The target was the delta subunit of ATP synthase from Helicobacter hepaticus, or possibly one domain of it. The site was a mostly helical surface with adjoining loops, where hydrophobic side chains lay among polar and charged ones. The binder was a nanobody of 113 residues, numbered here sequentially along its chain rather than by an antibody scheme.

Target sequence: MFNIISKKYTQALVDSGSNLDETLSILKGLSLALKDKRNADIIASPFLSKTQKEQFLLESVGKVDMKLQNFFRLLAQSDRILLIPYISDELERRLLARKKEYAATLTAKESLDTKTLEKIQDSLAKKLGVKLSIKQRLSEVDGIKLSVEDLGIEVSFSKERFSNDLKHHILKAL

Starting nanobody: DVQLQASGGGSVQAGGSLRLSCVASQNIDNFLFMGWYRQVPGSQRERVALILGTYTIYAGSVEGRFTISRDNAKNSIYLQMNNLKPEDSAVYYCRAFGYGTYWGQGTQVTVSS

The predicted pose of the binder on its target:
Amino acid sequence: MFNIISKKYTQALVDSGSNLDETLSILKGLSLALKDKRNADIIASPFLSKTQKEQFLLESVGKVDMKLQNFFRLLAQSDRILLIPYISDELERRLLARKKEYAATLTAKESLDTKTLEKIQDSLAKKLGVKLSIKQRLSEVDGIKLSVEDLGIEVSFSKERFSNDLKHHILKAL
Amino acid sequence: DVQLQASGGGSVQAGGSLRLSCVASQNIDNFLFMGWYRQVPGSQRERVALILGTYTIYAGSVEGRFTISRDNAKNSIYLQMNNLKPEDSAVYYCRAFGYGTYWGQGTQVTVSS
Repeated sequence: MFNIISKKYTQALVDSGSNLDETLSILKGLSLALKDKRNADIIASPFLSKTQKEQFLLESVGKVDMKLQNFFRLLAQSDRILLIPYISDELERRLLARKKEYAATLTAKESLDTKTLEKIQDSLAKKLGVKLSIKQRLSEVDGIKLSVEDLGIEVSFSKERFSNDLKHHILKAL
Repeated sequence: DVQLQASGGGSVQAGGSLRLSCVASQNIDNFLFMGWYRQVPGSQRERVALILGTYTIYAGSVEGRFTISRDNAKNSIYLQMNNLKPEDSAVYYCRAFGYGTYWGQGTQVTVSS
């Protein structure tokens, strides 16, 4: 349900003619604020009116064009401010696809260093003919999982092979 | 009934620093956000920085130079202003928002070149 509704709001943003790169930057900032449980609980509170929630959004984003202001008014009046993280994710996905850029998630028990992540990103991007942005996620499971949801790709590797040629193993599995 | 008391303004040479303080008469966790705004004569107040729990938002003109923070035990927020420029000269106002909007009295910041 949230996915369908968020896609409709995202389409309205795209159709509005607003600067989408700037809009995404604003939505990402709001998404971080709204993922905070305290802020989410206050926004969900019955003690804030829809008008107060609207004022919060408009003050938080500062000066933006009228189309984006109206979009935020619509979210507040529909009591859908907490959809902003989902709308942000969907808009980002659409903008990356326009540039043949895709988000990848690398799940591991421990963080990989930036240099290793860049090597994986560059090699995989070259093999697939796209640009990639890798995000790390920590998990309790031993091994490494790499997924590119919009391309339908998911590969997994055991920890025992991680210290060898990780780049080679990932590319071979594709 | 909420009272906000802003302080810490003054005169400083360009490149200098000032720290503004704002003390609320009640627990600042009761507000959705608090923040700092500034106004030069003949202009509308403009947002400088907001704080929502641990999340902060800055105007582009002050990002990297100003830092907003909060101390719940003292019911206070602060604005650390570094590398001040003459265009930062203004009256600075503290604001709290939640179940109403509340403003402190201004504190003057003057940055000479």

Nothing was measured in the laboratory, and every structure and effect described here came from a prediction model. Each mutant was built from the reference, meaning the best design up to that point, and compared with it. All substitutions were in the binder.

L50I altered a CDR2 leucine that only grazed the target's Glu59 and Ser60. In the prediction it appeared detrimental to binding, and the reference was kept. The model could not place the mutant with confidence. So light a contact hardly explained this, though branching nearer the backbone may have disturbed neighbouring binder residues.

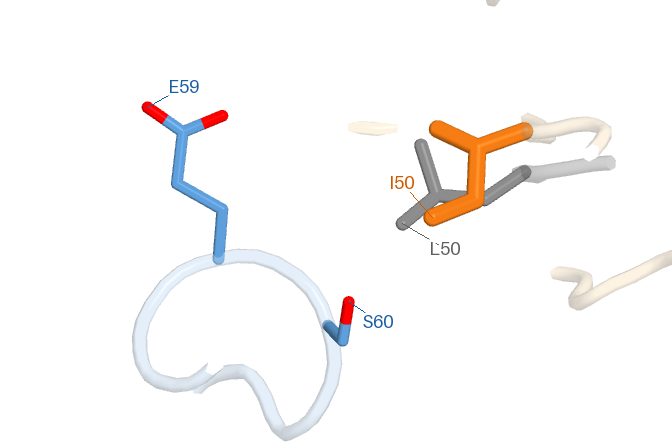
L50I beside target Glu59 and Ser60, with the old side chain in gray, the new one in orange and the target's residues in blue. The close-ups each come from a single predicted structure, whose polar contacts are dashed; the text goes by what most predictions agree on, which may be fewer bonds.

D29E lengthened a CDR1 aspartate that formed a backbone hydrogen bond with target Arg38. It weakened predicted binding and was dropped. No reliable pose emerged. Since the charge was conserved, the shorter side chain may have mattered for the shape of the loop.

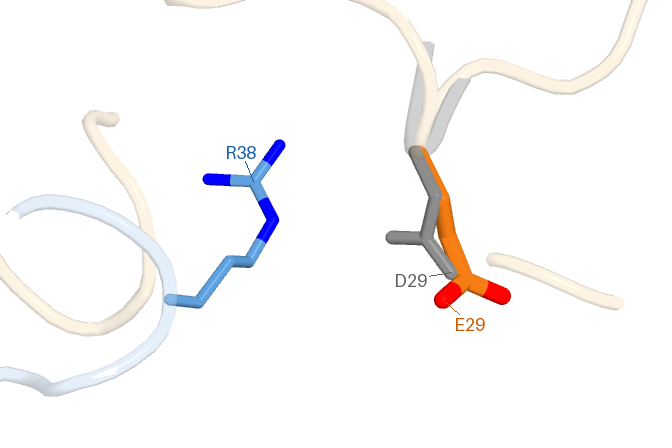
D29E near target Arg38, with the mutant laid onto the reference's pose.

L32Y replaced a CDR1 leucine that rested against the target's Ile42, Ile43 and Phe56. The computed comparison favored the reference. The mutant's position on the target was uncertain, plausibly because a long ring ending in a hydroxyl fitted this hydrophobic patch less well than leucine.

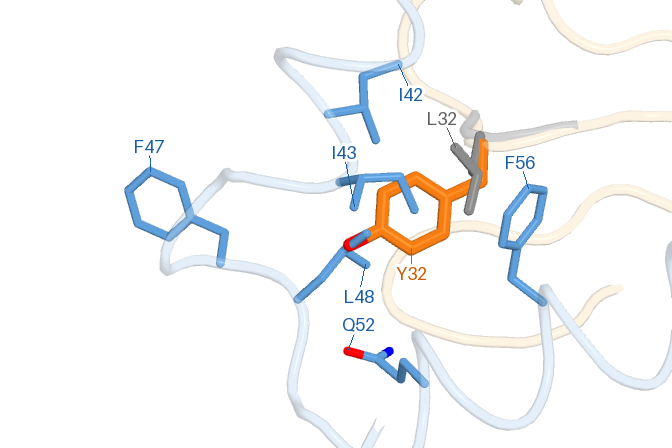
L32Y laid onto the reference's pose, among target Ile42, Ile43, Phe47, Leu48, Gln52 and Phe56.

I28P changed a CDR1 residue that had no persistent contact with the target. It appeared beneficial to predicted binding, and the mutant became the reference. The proline made no lasting contact either. Elsewhere, binder Arg47 gained a hydrogen bond to the backbone of target Glu59, binder Tyr99 settled against target Ser45, and binder Arg70 was no longer close to the like charge of target Arg38. Proline restricts the backbone, so it may have acted indirectly by reshaping CDR1.

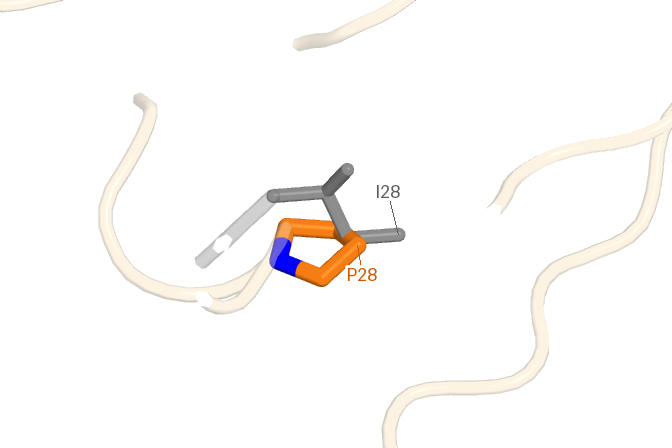
I28P, with no target residue close enough to be drawn.

F31Y+G53E combined changes in CDR1 and CDR2. Binder Phe31 had a backbone hydrogen bond with target Arg38, while binder Gly53 brushed the target's Arg38 and Asn39. The pair greatly weakened modelled binding and was discarded. No trustworthy pose was found. Glutamate might have been crowded or repelled by the nearby target Asp36, but its effect could not be separated from that of the tyrosine.

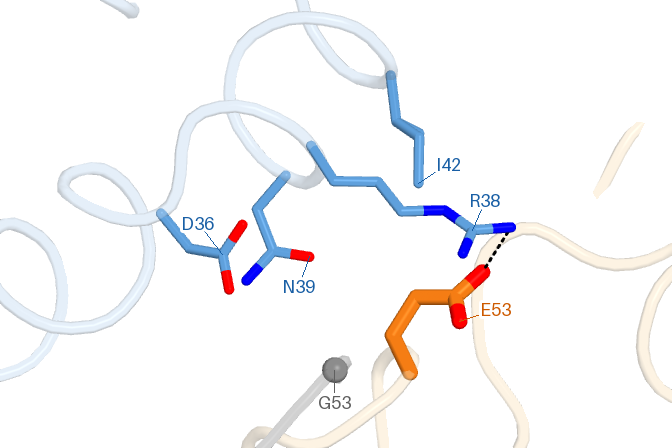
G53E beside target Asp36, Arg38, Asn39 and Ile42.

L50H+Y55L changed two CDR2 residues. Binder Leu50 lay at the edge of the target's Glu59 and Ser60, and binder Tyr55 leaned on target Leu32 and Ala33 while hydrogen bonding to the backbone of target Gly29. The predicted advantage went to the reference by a wide margin. The mutant had no well-defined binding mode. Losing the tyrosine's ring and hydroxyl could have been responsible, as could the more polar histidine at a position that had already responded poorly to isoleucine.

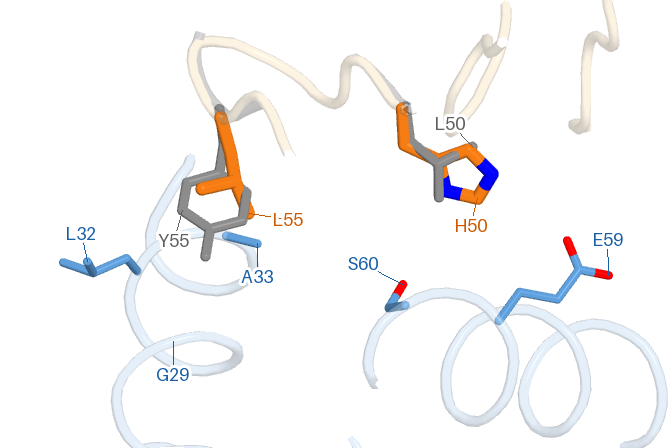
L50H+Y55L laid onto the reference's pose, near target Gly29, Leu32, Ala33, Glu59 and Ser60.

Y99L replaced a CDR3 tyrosine that lay against the target's Ser45, Phe47 and Leu48 and hydrogen bonded to that serine. It appeared detrimental to computed binding and was not kept. The model gave no dependable placement. Leucine offers less surface and no hydroxyl, and this particular reference may have relied on both to hold the target loop.

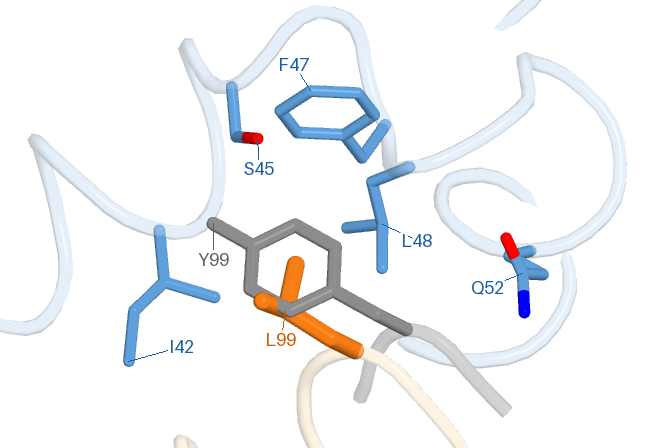
Y99L beside target Ile42, Ser45, Phe47, Leu48 and Gln52.

G53Y+G100R put large side chains on two binder glycines. Gly53 in CDR2 skimmed the target's Arg38 and Asn39, and Gly100 in CDR3 skimmed target Gln52. Predicted binding weakened sharply, so the reference stood. The pose was again unresolved. Either side chain might have lacked room or cost its loop a useful backbone conformation.

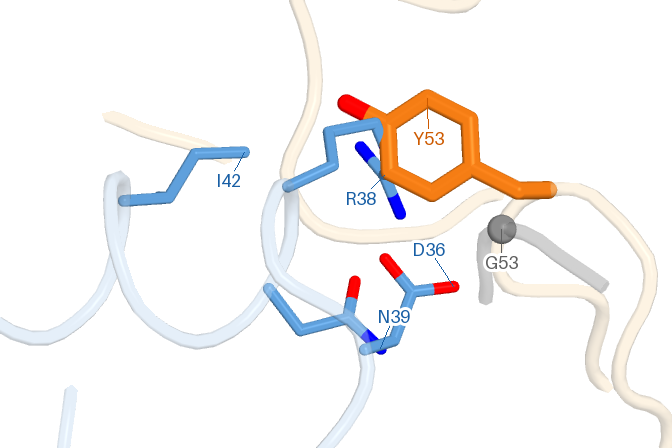
G53Y laid onto the reference's pose, near target Asp36, Arg38, Asn39 and Ile42.

L52M+I57N changed CDR2 where binder Leu52 touched target Phe56 and binder Ile57 touched target Ser60. The model gave a large advantage to the mutant, which became the reference. The binder's Met52 reached target Ala33 as well as Phe56, and its Asn57 met target Val61 as well as Ser60. Binder Phe33, Leu50 and Tyr55 also made closer contact with target Glu59, Ser60 and Gly29, respectively. The backbone hydrogen bonds of binder Asp29 and Phe31 to target Arg38 disappeared, as did that of binder Arg47 to target Ser60. A closer seating of CDR2 probably outweighed these losses, although neither substitution was tested alone.

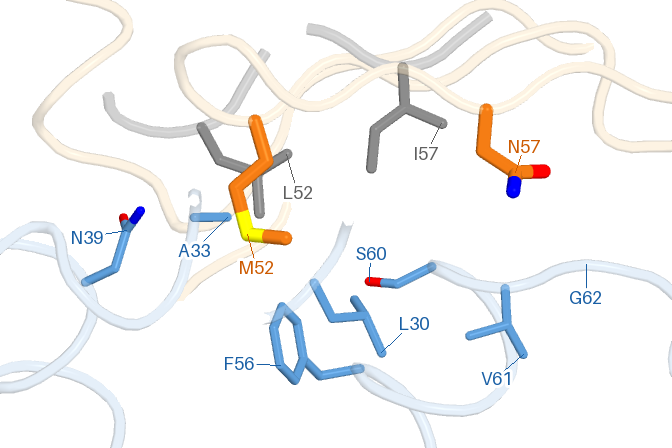
L52M+I57N among target Leu30, Ala33, Asn39, Phe56, Ser60, Val61 and Gly62.

L32R+L50V+F97W+Y99S involved all three CDRs. Binder Leu32 sat against target Asn39, Ile42, Ile43 and Phe56, and binder Leu50 against target Ser60. Binder Phe97 covered target Gln52, Gln55 and Phe56, while binder Tyr99 spanned target Ile42, Ser45, Phe47 and Leu48 and made a backbone hydrogen bond with Gln52. The set appeared highly detrimental to predicted binding and was rejected. The arginine touched target Ile42, Leu48 and Phe56, bringing a charge into hydrophobic surroundings. The valine made only faint contact, the tryptophan lost target Gln52, and the serine held nothing steadily. Poorer hydrophobic coverage was a likely cause, with no single substitution identifiable as the culprit.

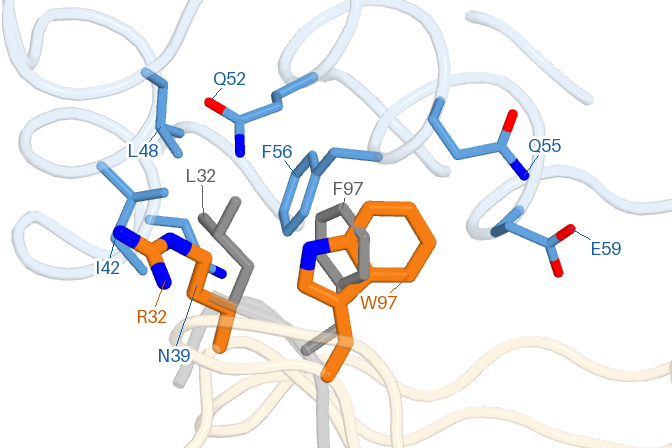
L32R and F97W near target Asn39, Ile42, Leu48, Gln52, Gln55, Phe56 and Glu59.

P28I+M52F+G53N+Y99L restored the original isoleucine in CDR1 and made three other changes. Binder Pro28 and Gly53 had no stable contacts, binder Met52 touched target Ala33 and Phe56, and binder Tyr99 lay along the target loop and Ile42. The combination improved predicted binding and became the reference. Binder Ile28 remained uninvolved, but binder Phe52 spread across target Leu30, Ala33, Leu34, Asn39 and Phe56. Binder Asn53 touched target Ala33 and hydrogen bonded to Asp36, an acid that an amide can complement. Binder Leu99 kept target Phe47, Leu48 and the backbone bond with Gln52, and binder Leu50 and Thr54 picked up target Glu59 and Leu32, respectively. The broader CDR2 contact plausibly drove the gain, though nothing isolated it. Y99L had been unfavorable alone, so its effect either depended on context or was outweighed here.

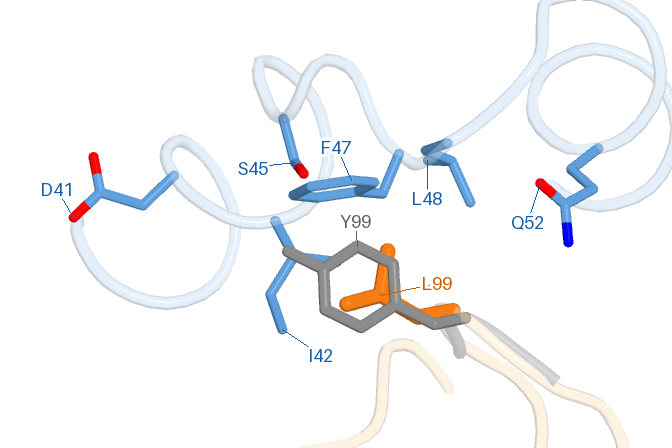
Y99L beside target Asp41, Ile42, Ser45, Phe47, Leu48 and Gln52.

R95L removed the CDR3 arginine that formed a salt bridge with target Glu59. The computed advantage lay heavily with the reference, which was retained. The mutant could not be positioned convincingly. Leucine cannot pair with a carboxylate, so the result suggested that this charge pair anchored the interface.

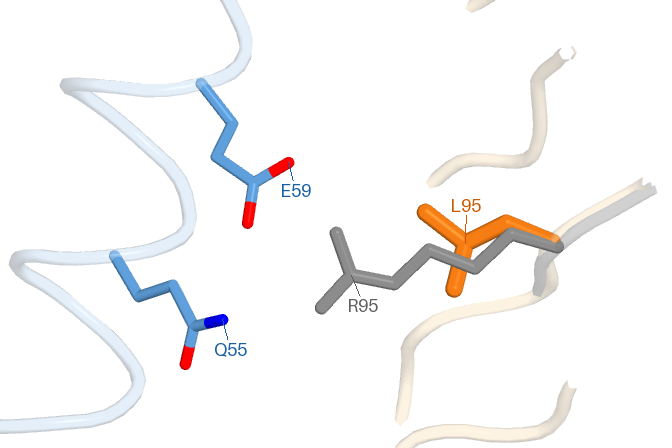
R95L laid onto the reference's pose, near target Gln55 and Glu59.

F52A+N53G+Y55W+N57T rewrote much of CDR2. Binder Phe52 occupied the patch between target Leu30, Leu34 and Phe56, and binder Asn53 bonded to target Asp36. Binder Tyr55 now lay against target Gly29, Leu30 and Ser60 and hydrogen bonded to the Ser60 backbone, while binder Asn57 bonded to the backbone of target Ser60 and Val61. The set appeared strongly detrimental to modelled binding and was not adopted. The alanine made only a backbone hydrogen bond with target Asn39, and the glycine and threonine scarcely reached the target. The tryptophan touched target Leu32, Ala33 and Ser60 and bonded to the Gly29 backbone. CDR1 regained backbone hydrogen bonds with target Arg38, but these apparently could not offset the combined CDR2 losses.

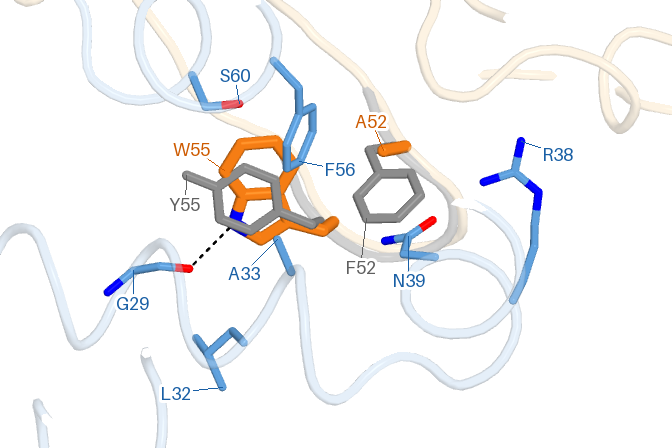
F52A and Y55W near target Gly29, Leu32, Ala33, Arg38, Asn39, Phe56 and Ser60, with the reference laid onto the mutant's pose.

L99I exchanged the CDR3 leucine, which touched target Phe47 and Leu48 and made a backbone hydrogen bond with Gln52, for its isomer. It had essentially no effect on predicted binding, and the reference stayed. Isoleucine lost target Leu48 but kept Phe47 and the hydrogen bond, which suggested that the exact aliphatic shape mattered little here.

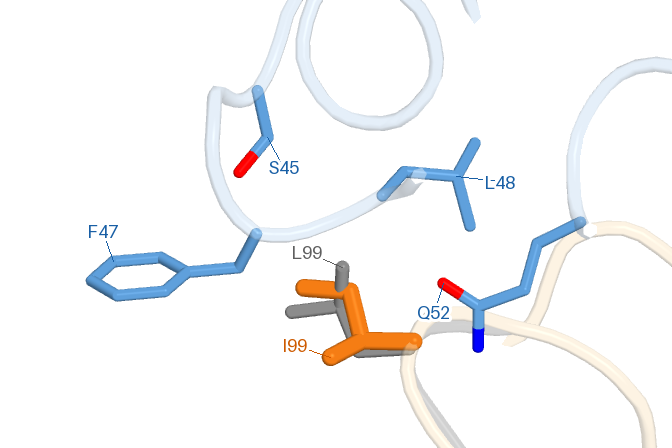
L99I beside target Ser45, Phe47, Leu48 and Gln52.

F31M+F97W replaced two binder phenylalanines. Phe31 only brushed target Asn39 and Ile42, whereas Phe97 lay over target Gln52, Gln55 and Phe56. The prediction strongly favored the reference, so both changes were dropped. The methionine found no consistent contact, the tryptophan lost target Gln55, and binder Asn57 lost its hydrogen bond to the backbone of target Ser60. These modest changes did not fully explain so large an effect. The bulkier indole may have shifted the binder, or Phe31 may have supported CDR1 from within.

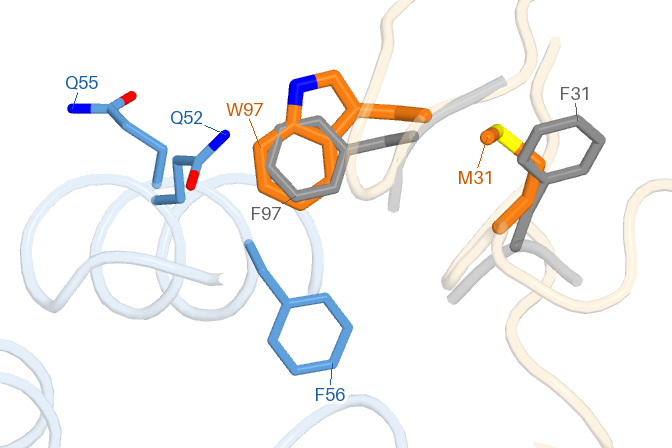
F31M+F97W, shown with target Gln52, Gln55 and Phe56.

The best design overall was therefore the one produced by P28I+M52F+G53N+Y99L, which differed from the start by L52F+G53N+I57N+Y99L. It was predicted to bind far better than the starting nanobody, with a confidently modelled interface.

Final nanobody: DVQLQASGGGSVQAGGSLRLSCVASQNIDNFLFMGWYRQVPGSQRERVALIFNTYTNYAGSVEGRFTISRDNAKNSIYLQMNNLKPEDSAVYYCRAFGLGTYWGQGTQVTVSS

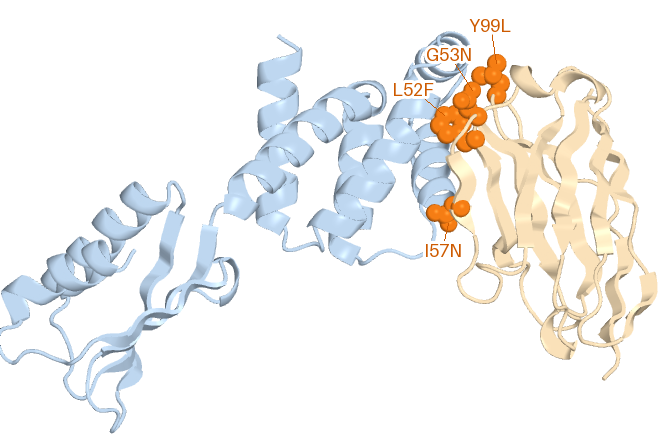
The whole final complex, with the target in pale blue, the binder in pale orange and the side chains that differ from the start as orange spheres.

The predictions favored a hydrophobic centre around target Phe56, supplied by the binder's Leu32, Phe33, Phe52 and Phe97, with the ring at position 52 extending toward target Leu30 and Leu34. They also favored a positive partner for target Glu59, provided by binder Arg95 and accompanied by hydrogen bonds from framework Tyr37 and Arg47. At the rim, the best design used asparagines at binder positions 53 and 57 to engage target Asp36 and the backbone of Ser60 and Val61, with binder Tyr55 alongside, although these were only tested in combinations. In that setting, leucine or isoleucine at binder position 99 served equally against target Phe47, and backbone hydrogen bonds to target Arg38 appeared dispensable.

The predictions argued most directly against removing the binder's Arg95, and also against tyrosine at its position 32, glutamate at 29 and isoleucine at 50. On the weaker evidence of combined substitutions, they discouraged a charge at binder position 32, glutamate or tyrosine at 53, tryptophan at 97, and very small side chains at 52 or 99.